Scientist: A phenylalanine sits in an exposed strand of our target, the NIF system FeS cluster assembly NifU N-terminal domain-containing protein from Candidatus Curtissbacteria.

The target is: MDIYREEILEHWRSPQNFGKLEDADFVIDQINPLCGDQVTFYFKIKKGKISKISFTGKGCAISIASASILSEAILNKPVSALAKIAGRDVLKMIGGPVGPARLKCAFLSLEAIRKIGSSRLKLEQ

The starting minibinder is: DIEEYKKLAEKIAKEIVKILKENGITNVRPIGQILPLKRRSIWFYFELEDGEWFYIILKEYLQ

Computed backbone of the complex, before any changes:
């Protein structure tokens, strides 16, 4: 059985860090206006790192799985490193390339995560 | 309430899009918001063309 497919299905059915975070410092809402997929991240920053993160969302299995996988990967990471995560890193995490129609799904959460790493958001803290 | 704040932000984003289109900025779509919950501000993100985006910050006066 293909591990990449098993991991996507697992993260889709039982996503890691799924839910709202009541003590969040920031909420980021990311929308794909072409298909209606949506992800919302709730997070805290402590000592320049992502100290807590959770998400909710609606969308295809790839959108939810990539949000789950990314939330695990960035927990406790420096905020400054988030803007440097490449699309190819995300594709590797979900087990390889996807078709062109699925790229927006795979990258929905990445776009949100990159905004967290923006230097201008640091100034708003 | 976070959910009320999110709903307000969504409503404002739709009104911003409406105003921009009325003033000749077409092909604008909202792509999300950032809500810093310890500061009363909303960062609105918009897409003009594939890969091009901009943001608008609405800030409340802080005391």
């Amino acid at each position: 059985m293909d591990i990449y497919r098993e991991e996507i299905l697992e993260h889709w059915r039982s996503p890691q860090n799924f839910g709202k975070l009541e003590d969040a410092d920031f909420v980021i809402d990311q929308i794909n206006p072409l298909c209606g997929d949506q992800v919302t991240f709730y997070f805290k920053i402590k000592k320049g790192k992502i100290s807590k993160i959770s998400f909710t969302g609606k969308g295809c299995a790839i959108s939810i799985a990539s949000a789950s996988i990314l939330s695990e990967a960035i927990l406790n990471k420096p905020v400054s490193a988030l803007a440097k995560i490449a699309g190819r890193d995300v594709l590797k995490m979900i087990g390889g390339p996807v078709g062109p129609a699925r790229l927006k799904c795979a990258f929905l959460s990445l776009e949100a995560i990159r905004k967290i790493g923006s230097s201008r958001l640091k100034l708003e803290q | 309430d976070i959910e009320e704040y999110k709903k307000l932000a969504e409503k404002i984003a739709k009104e911003i899009v409406k105003i921009l289109k009325e003033n000749g900025i077409t092909n604008v779509r909202p792509i999300g918001q950032i809500l810093p919950l310890k500061r009363r501000s909303i960062w609105f993100y918009f897409e003009l063309e594939d890969g091009e985006w901009f943001y608008i910050i609405l800030k409340e006066y802080l005391q």

How do they meet?

Colleague: All structures and outcomes here are computed, not measured. The binder's first strand pairs with that target strand, backbone to backbone, flanked by helix and sheet contacts. Each variant mutates the incumbent, the best binder so far.

Scientist: Take leucine in place of Ile2, threonine in place of Pro36 and leucine in place of Arg39. Ile2 grazes the target, Pro36 rests on target Phe26, and Arg39 holds target Glu124 and Gln125. Is this variant expected to bind less well?

Colleague: Yes, weaker binding is predicted. No reliable pose emerges, so the cause is unclear.

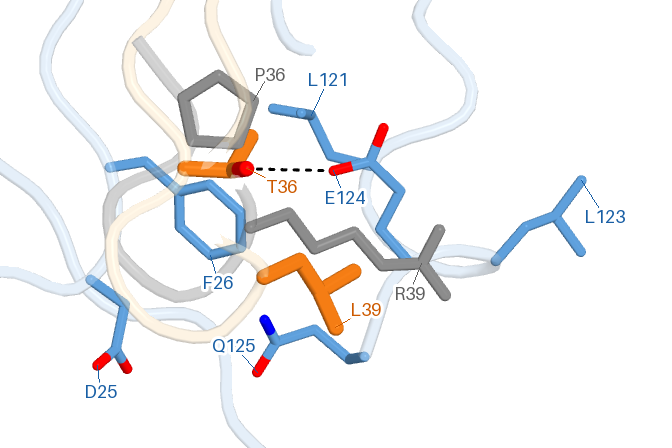
Leucine in place of Arg39 and threonine in place of Pro36 near target Phe26 and Glu124, with old side chains gray, new ones orange and target residues blue. The close-ups each come from a single predicted structure, whose polar contacts are dashed; the discussion ignores those that don't recur across predictions.

Scientist: Would lysine in place of Arg39, on its own, loosen the predicted grip?

Colleague: No, it stays about the same. Lysine merely brushes target Leu121, suggesting the salt bridge to target Glu124 is dispensable.

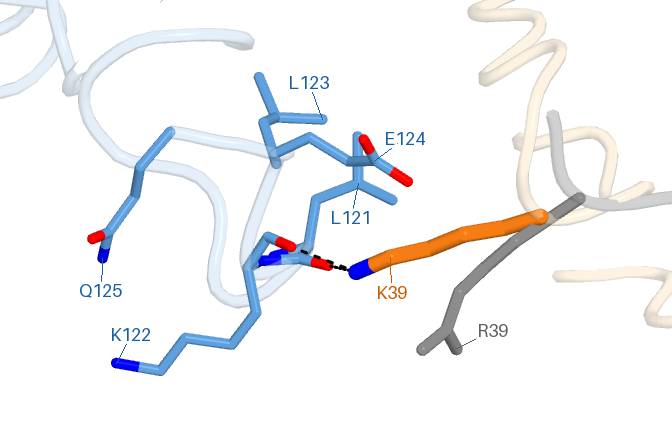
Lysine in place of Arg39, near target Leu121 and Glu124.

Scientist: Gly32 skims target Asp29, Gln30 and Ile31. Does glutamate in its place make the modelled binder stickier?

Colleague: No, far less sticky in the prediction, with no dependable pose. Glutamate may crowd the paired strands and repel target Asp29.

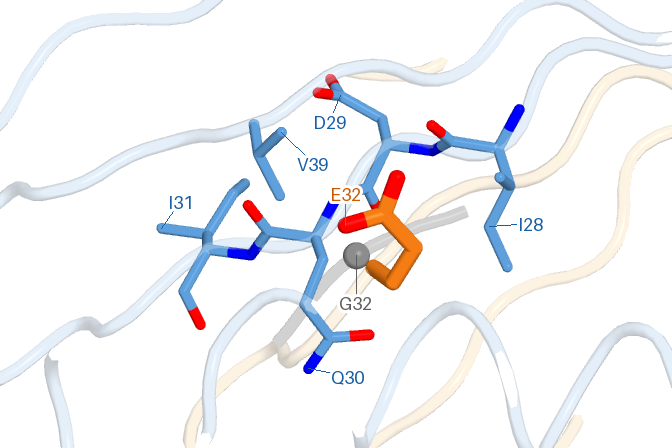
Glutamate in place of Gly32, overlaid on the earlier pose near target Asp29 and Gln30.

Scientist: Leu37 lies against target Ala24, Asp25 and Val27. Is weaker binding expected with glutamine in its place?

Colleague: Yes, far weaker binding is predicted. Placement becomes uncertain; a polar amide probably suits that alanine and valine patch poorly.

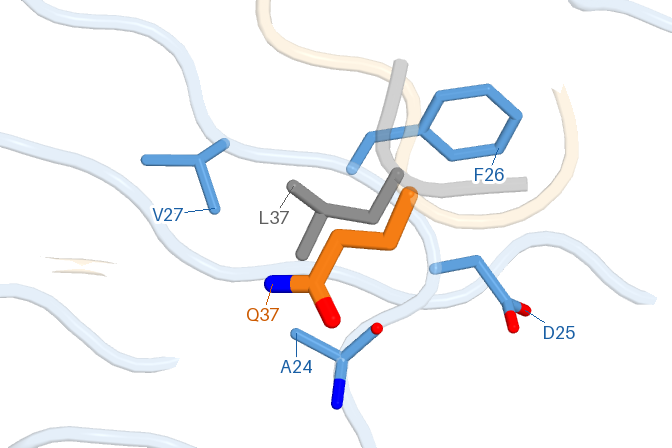
Glutamine in place of Leu37, near target Ala24 and Val27.

Scientist: Consider proline in place of Arg29, which touches target Pro33, with valine in place of Gly32 and alanine in place of Leu37. Would the predicted grip loosen?

Colleague: Yes, greatly, leaving no trustworthy pose. Strand distortion, crowding or lost packing could each contribute.

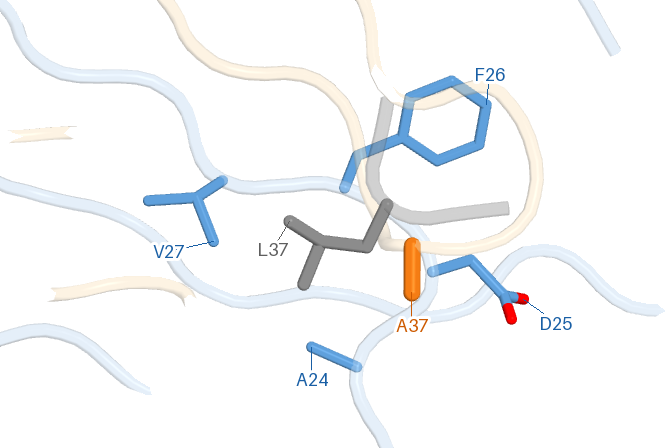
Alanine in place of Leu37, overlaid on the earlier pose near target Ala24 and Val27.

Scientist: What about tryptophan in place of both Glu3 and Ile31, with valine in place of Leu37? Glu3 pairs with target Lys20; binder Ile31 bonds to the target strand and touches its Pro33. Is that predicted to be stickier?

Colleague: No, far less sticky is the prediction. Without a credible pose, contacts cannot explain it.

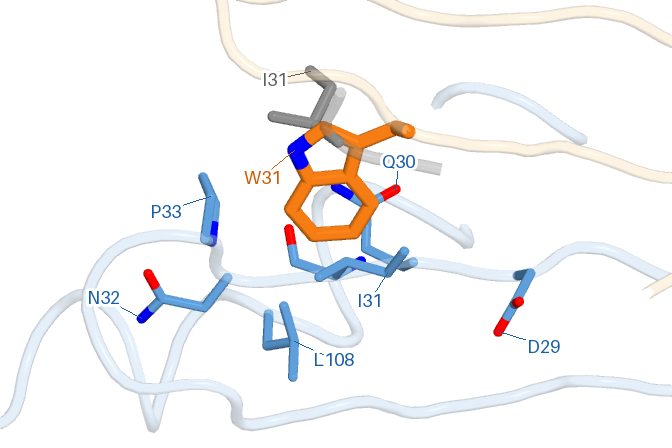
Tryptophan in place of Ile31, overlaid on the earlier pose near target Gln30 and Pro33.

Scientist: Tyr55 leans on target Arg120 and hydrogen-bonds to it. Is a variant with methionine in its place expected to bind less well?

Colleague: No, comparable binding is predicted. Methionine finds no lasting contact, and binder Lys59 loses its salt bridge to target Glu124, so these interactions seem optional.

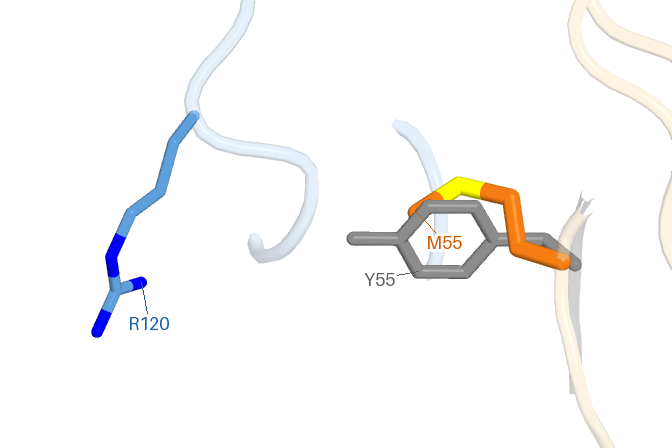
Methionine in place of Tyr55, near target Arg120.

Scientist: Gln33 shares a backbone hydrogen bond with target Asp29. Would leucine in its place loosen the modelled grip?

Colleague: No, it is about unchanged. The backbone bond survives, perhaps explaining the tolerance, and leucine rests against that aspartate. The starting design remains the incumbent.

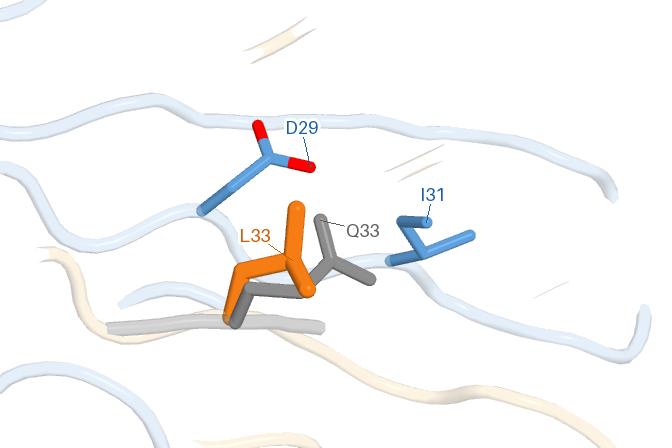
Leucine in place of Gln33, near target Asp29.

Scientist: Does isoleucine in place of Pro36, the neighbor of target Phe26, make the modelled binder stickier?

Colleague: Yes, it is predicted to be stickier and becomes the incumbent. Isoleucine keeps that contact and reaches target Leu121 and Glu124. It probably buries more nonpolar surface, and it generally suits strands better than proline.

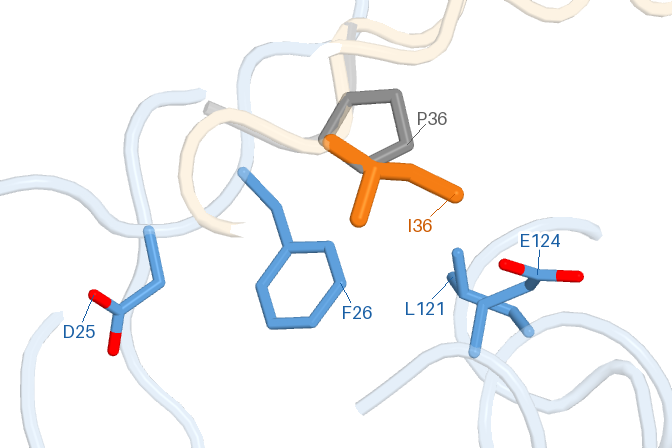
Isoleucine in place of Pro36, near target Phe26, Leu121 and Glu124.

Scientist: In this incumbent, Glu47 only grazes target Pro33. Is weaker binding predicted with arginine in its place?

Colleague: Yes, weaker binding is expected, with an uncertain pose. Glu47 pairs with target Lys104 in the starting design, so arginine may meet repulsion there.

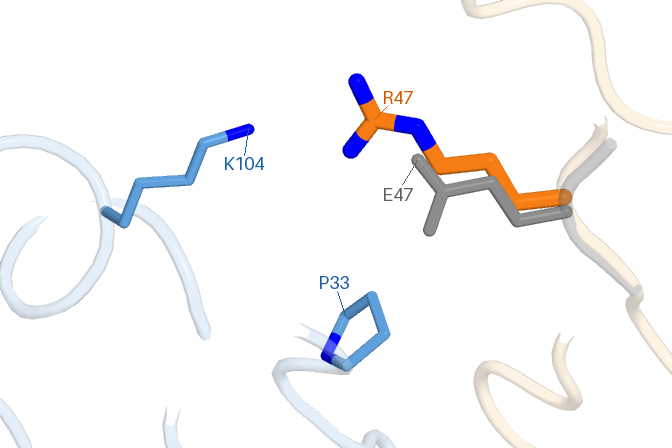
Arginine in place of Glu47, near target Pro33 and Lys104.

Scientist: Gly32 still brushes target Asp29 and Ile31. Would phenylalanine in its place loosen the predicted grip?

Colleague: Yes, sharply, and no convincing pose remains. Since phenylalanine is uncharged, bulk looks like the problem it shares with glutamate.

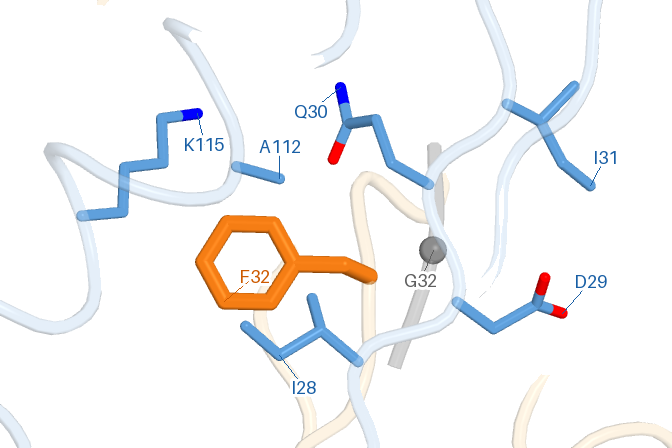
Phenylalanine in place of Gly32, near target Ile28, Gln30 and Lys115.

Scientist: Does glutamate in place of Tyr55, whose ring meets target Arg120, make the modelled binder stickier?

Colleague: Yes, predicted stickier, so it joins Ile36 in the incumbent. Glutamate forms a salt bridge with that arginine, a likely advantage over neutral tyrosine or methionine. Binder Ile2 and Leu37 also gain packing.

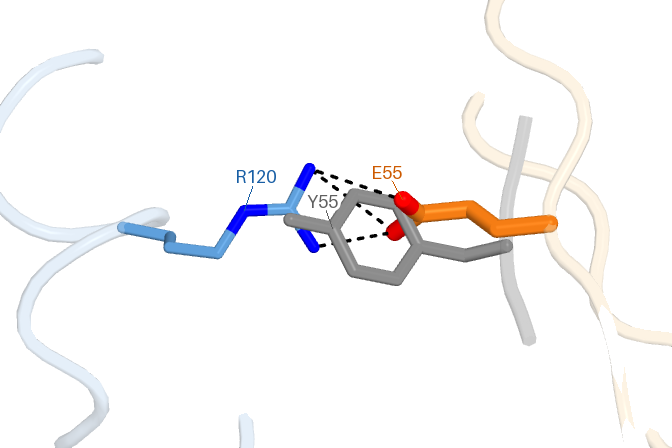
Glutamate in place of Tyr55, near target Arg120.

Scientist: Gln33 now hydrogen-bonds to target Asp29 through its side chain too. Is a variant with isoleucine in its place expected to bind less well than the incumbent?

Colleague: Yes, weaker binding is predicted. Only the backbone bond remains, and packing shifts, with binder Ile34 losing target Leu121. Leucine is tolerated in the earlier background, so branching near the backbone may matter, as may the lost bond.

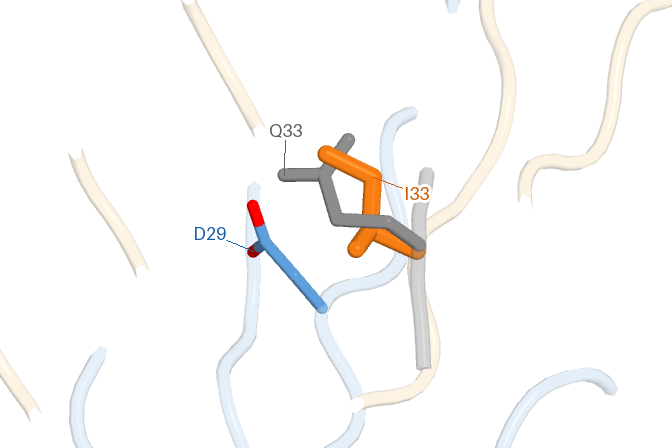
Isoleucine in place of Gln33, near target Asp29.

Scientist: Take valine in place of Ile2, with glutamate in place of both Arg29 and Ile31. Ile2 touches target Glu22 and Ala24; the others meet target Pro33. Would the predicted grip loosen?

Colleague: Yes, by a lot, with no reliable placement. Lost packing or added negative charge near an acidic strand might contribute, but no mutation is isolated.

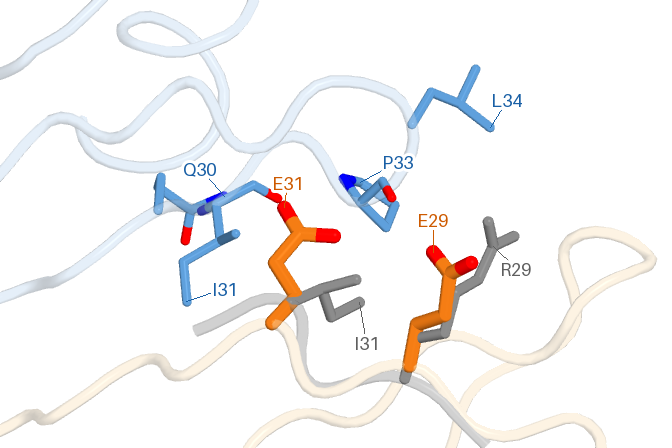
Glutamate in place of Arg29 and Ile31, overlaid on the earlier pose near target Gln30 and Pro33.

Scientist: Arg39 still pairs with target Glu124. Does lysine in its place make this incumbent stickier in the prediction?

Colleague: No, it is predicted to be about equally sticky, so arginine stays. Lysine hardly reaches that glutamate, while binder Asp50 gains a salt bridge to target Lys104, possibly compensating.

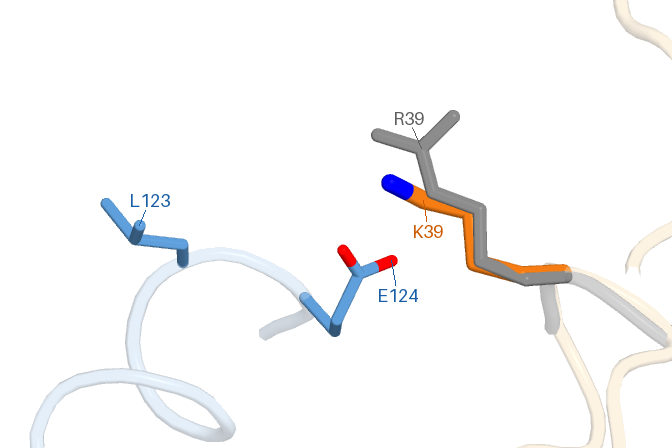
Lysine in place of Arg39, near target Leu123 and Glu124.

Scientist: Consider arginine in place of Lys6, serine in place of Gly32 and valine in place of Ile34. Lys6 meets target Asp29 and Thr40, Gly32 skims the target strand, and Ile34 contacts target Ile28, Lys115 and Leu121. Is weaker binding expected?

Colleague: No, better binding is predicted, and all three are kept. Arg6 retains the salt bridge to target Asp29, hydrogen-bonds to target Thr40 and reaches target Val27. Ser32 hydrogen-bonds to target Gln30 and the backbone of target Asp29, apparently small enough to fit. Val34 keeps target Ile28 and Leu121. The new bonds may help, but the credit cannot be divided.

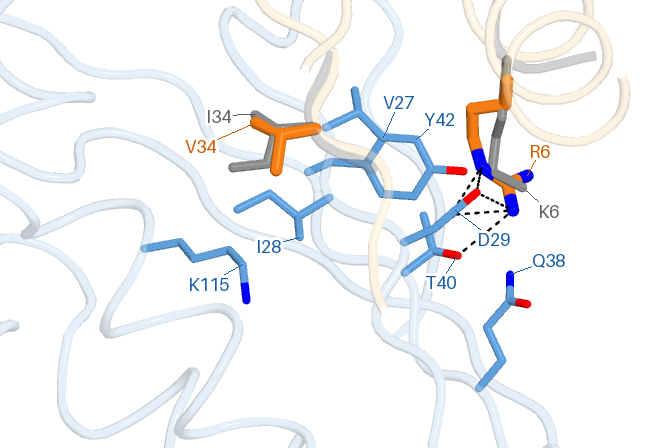
Arginine in place of Lys6 and valine in place of Ile34, near target Ile28, Asp29 and Thr40.

Scientist: Which design is best overall?

Colleague: That one, carrying Arg6, Ser32, Val34, Ile36 and Glu55, and predicted to bind far better than the start: DIEEYRKLAEKIAKEIVKILKENGITNVRPISQVLILKRRSIWFYFELEDGEWFEIILKEYLQ

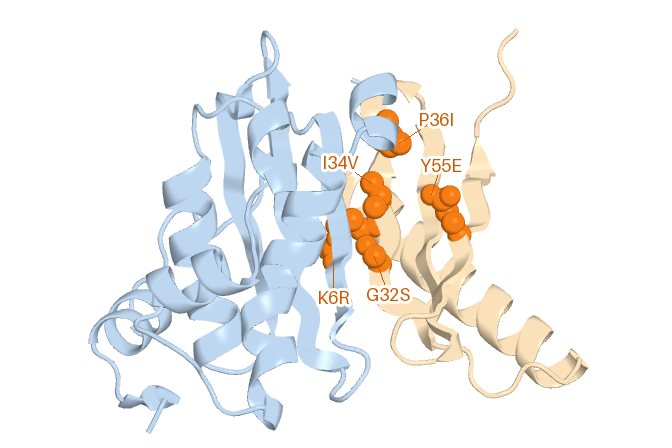
The final complex, target pale blue and binder pale orange, with side chains that differ from the start as orange spheres.

Scientist: What does this target want from a binder?

Colleague: The predictions favor backbone pairing through binder positions 31, 33, 35 and 37, supported by hydrophobic side chains: Val34 against target Ile28 and Leu121, Ile36 against target Phe26 and Leu121, and Leu37 by target Ala24. Around these, they favor complementary charges, with Glu55 facing target Arg120 and a basic residue at 6 facing target Asp29. Position 39 accepts arginine or lysine, while 32 does best kept small, as glycine or serine. They disfavor bulk at 32, isoleucine at 33, glutamine at 37 and arginine at 47.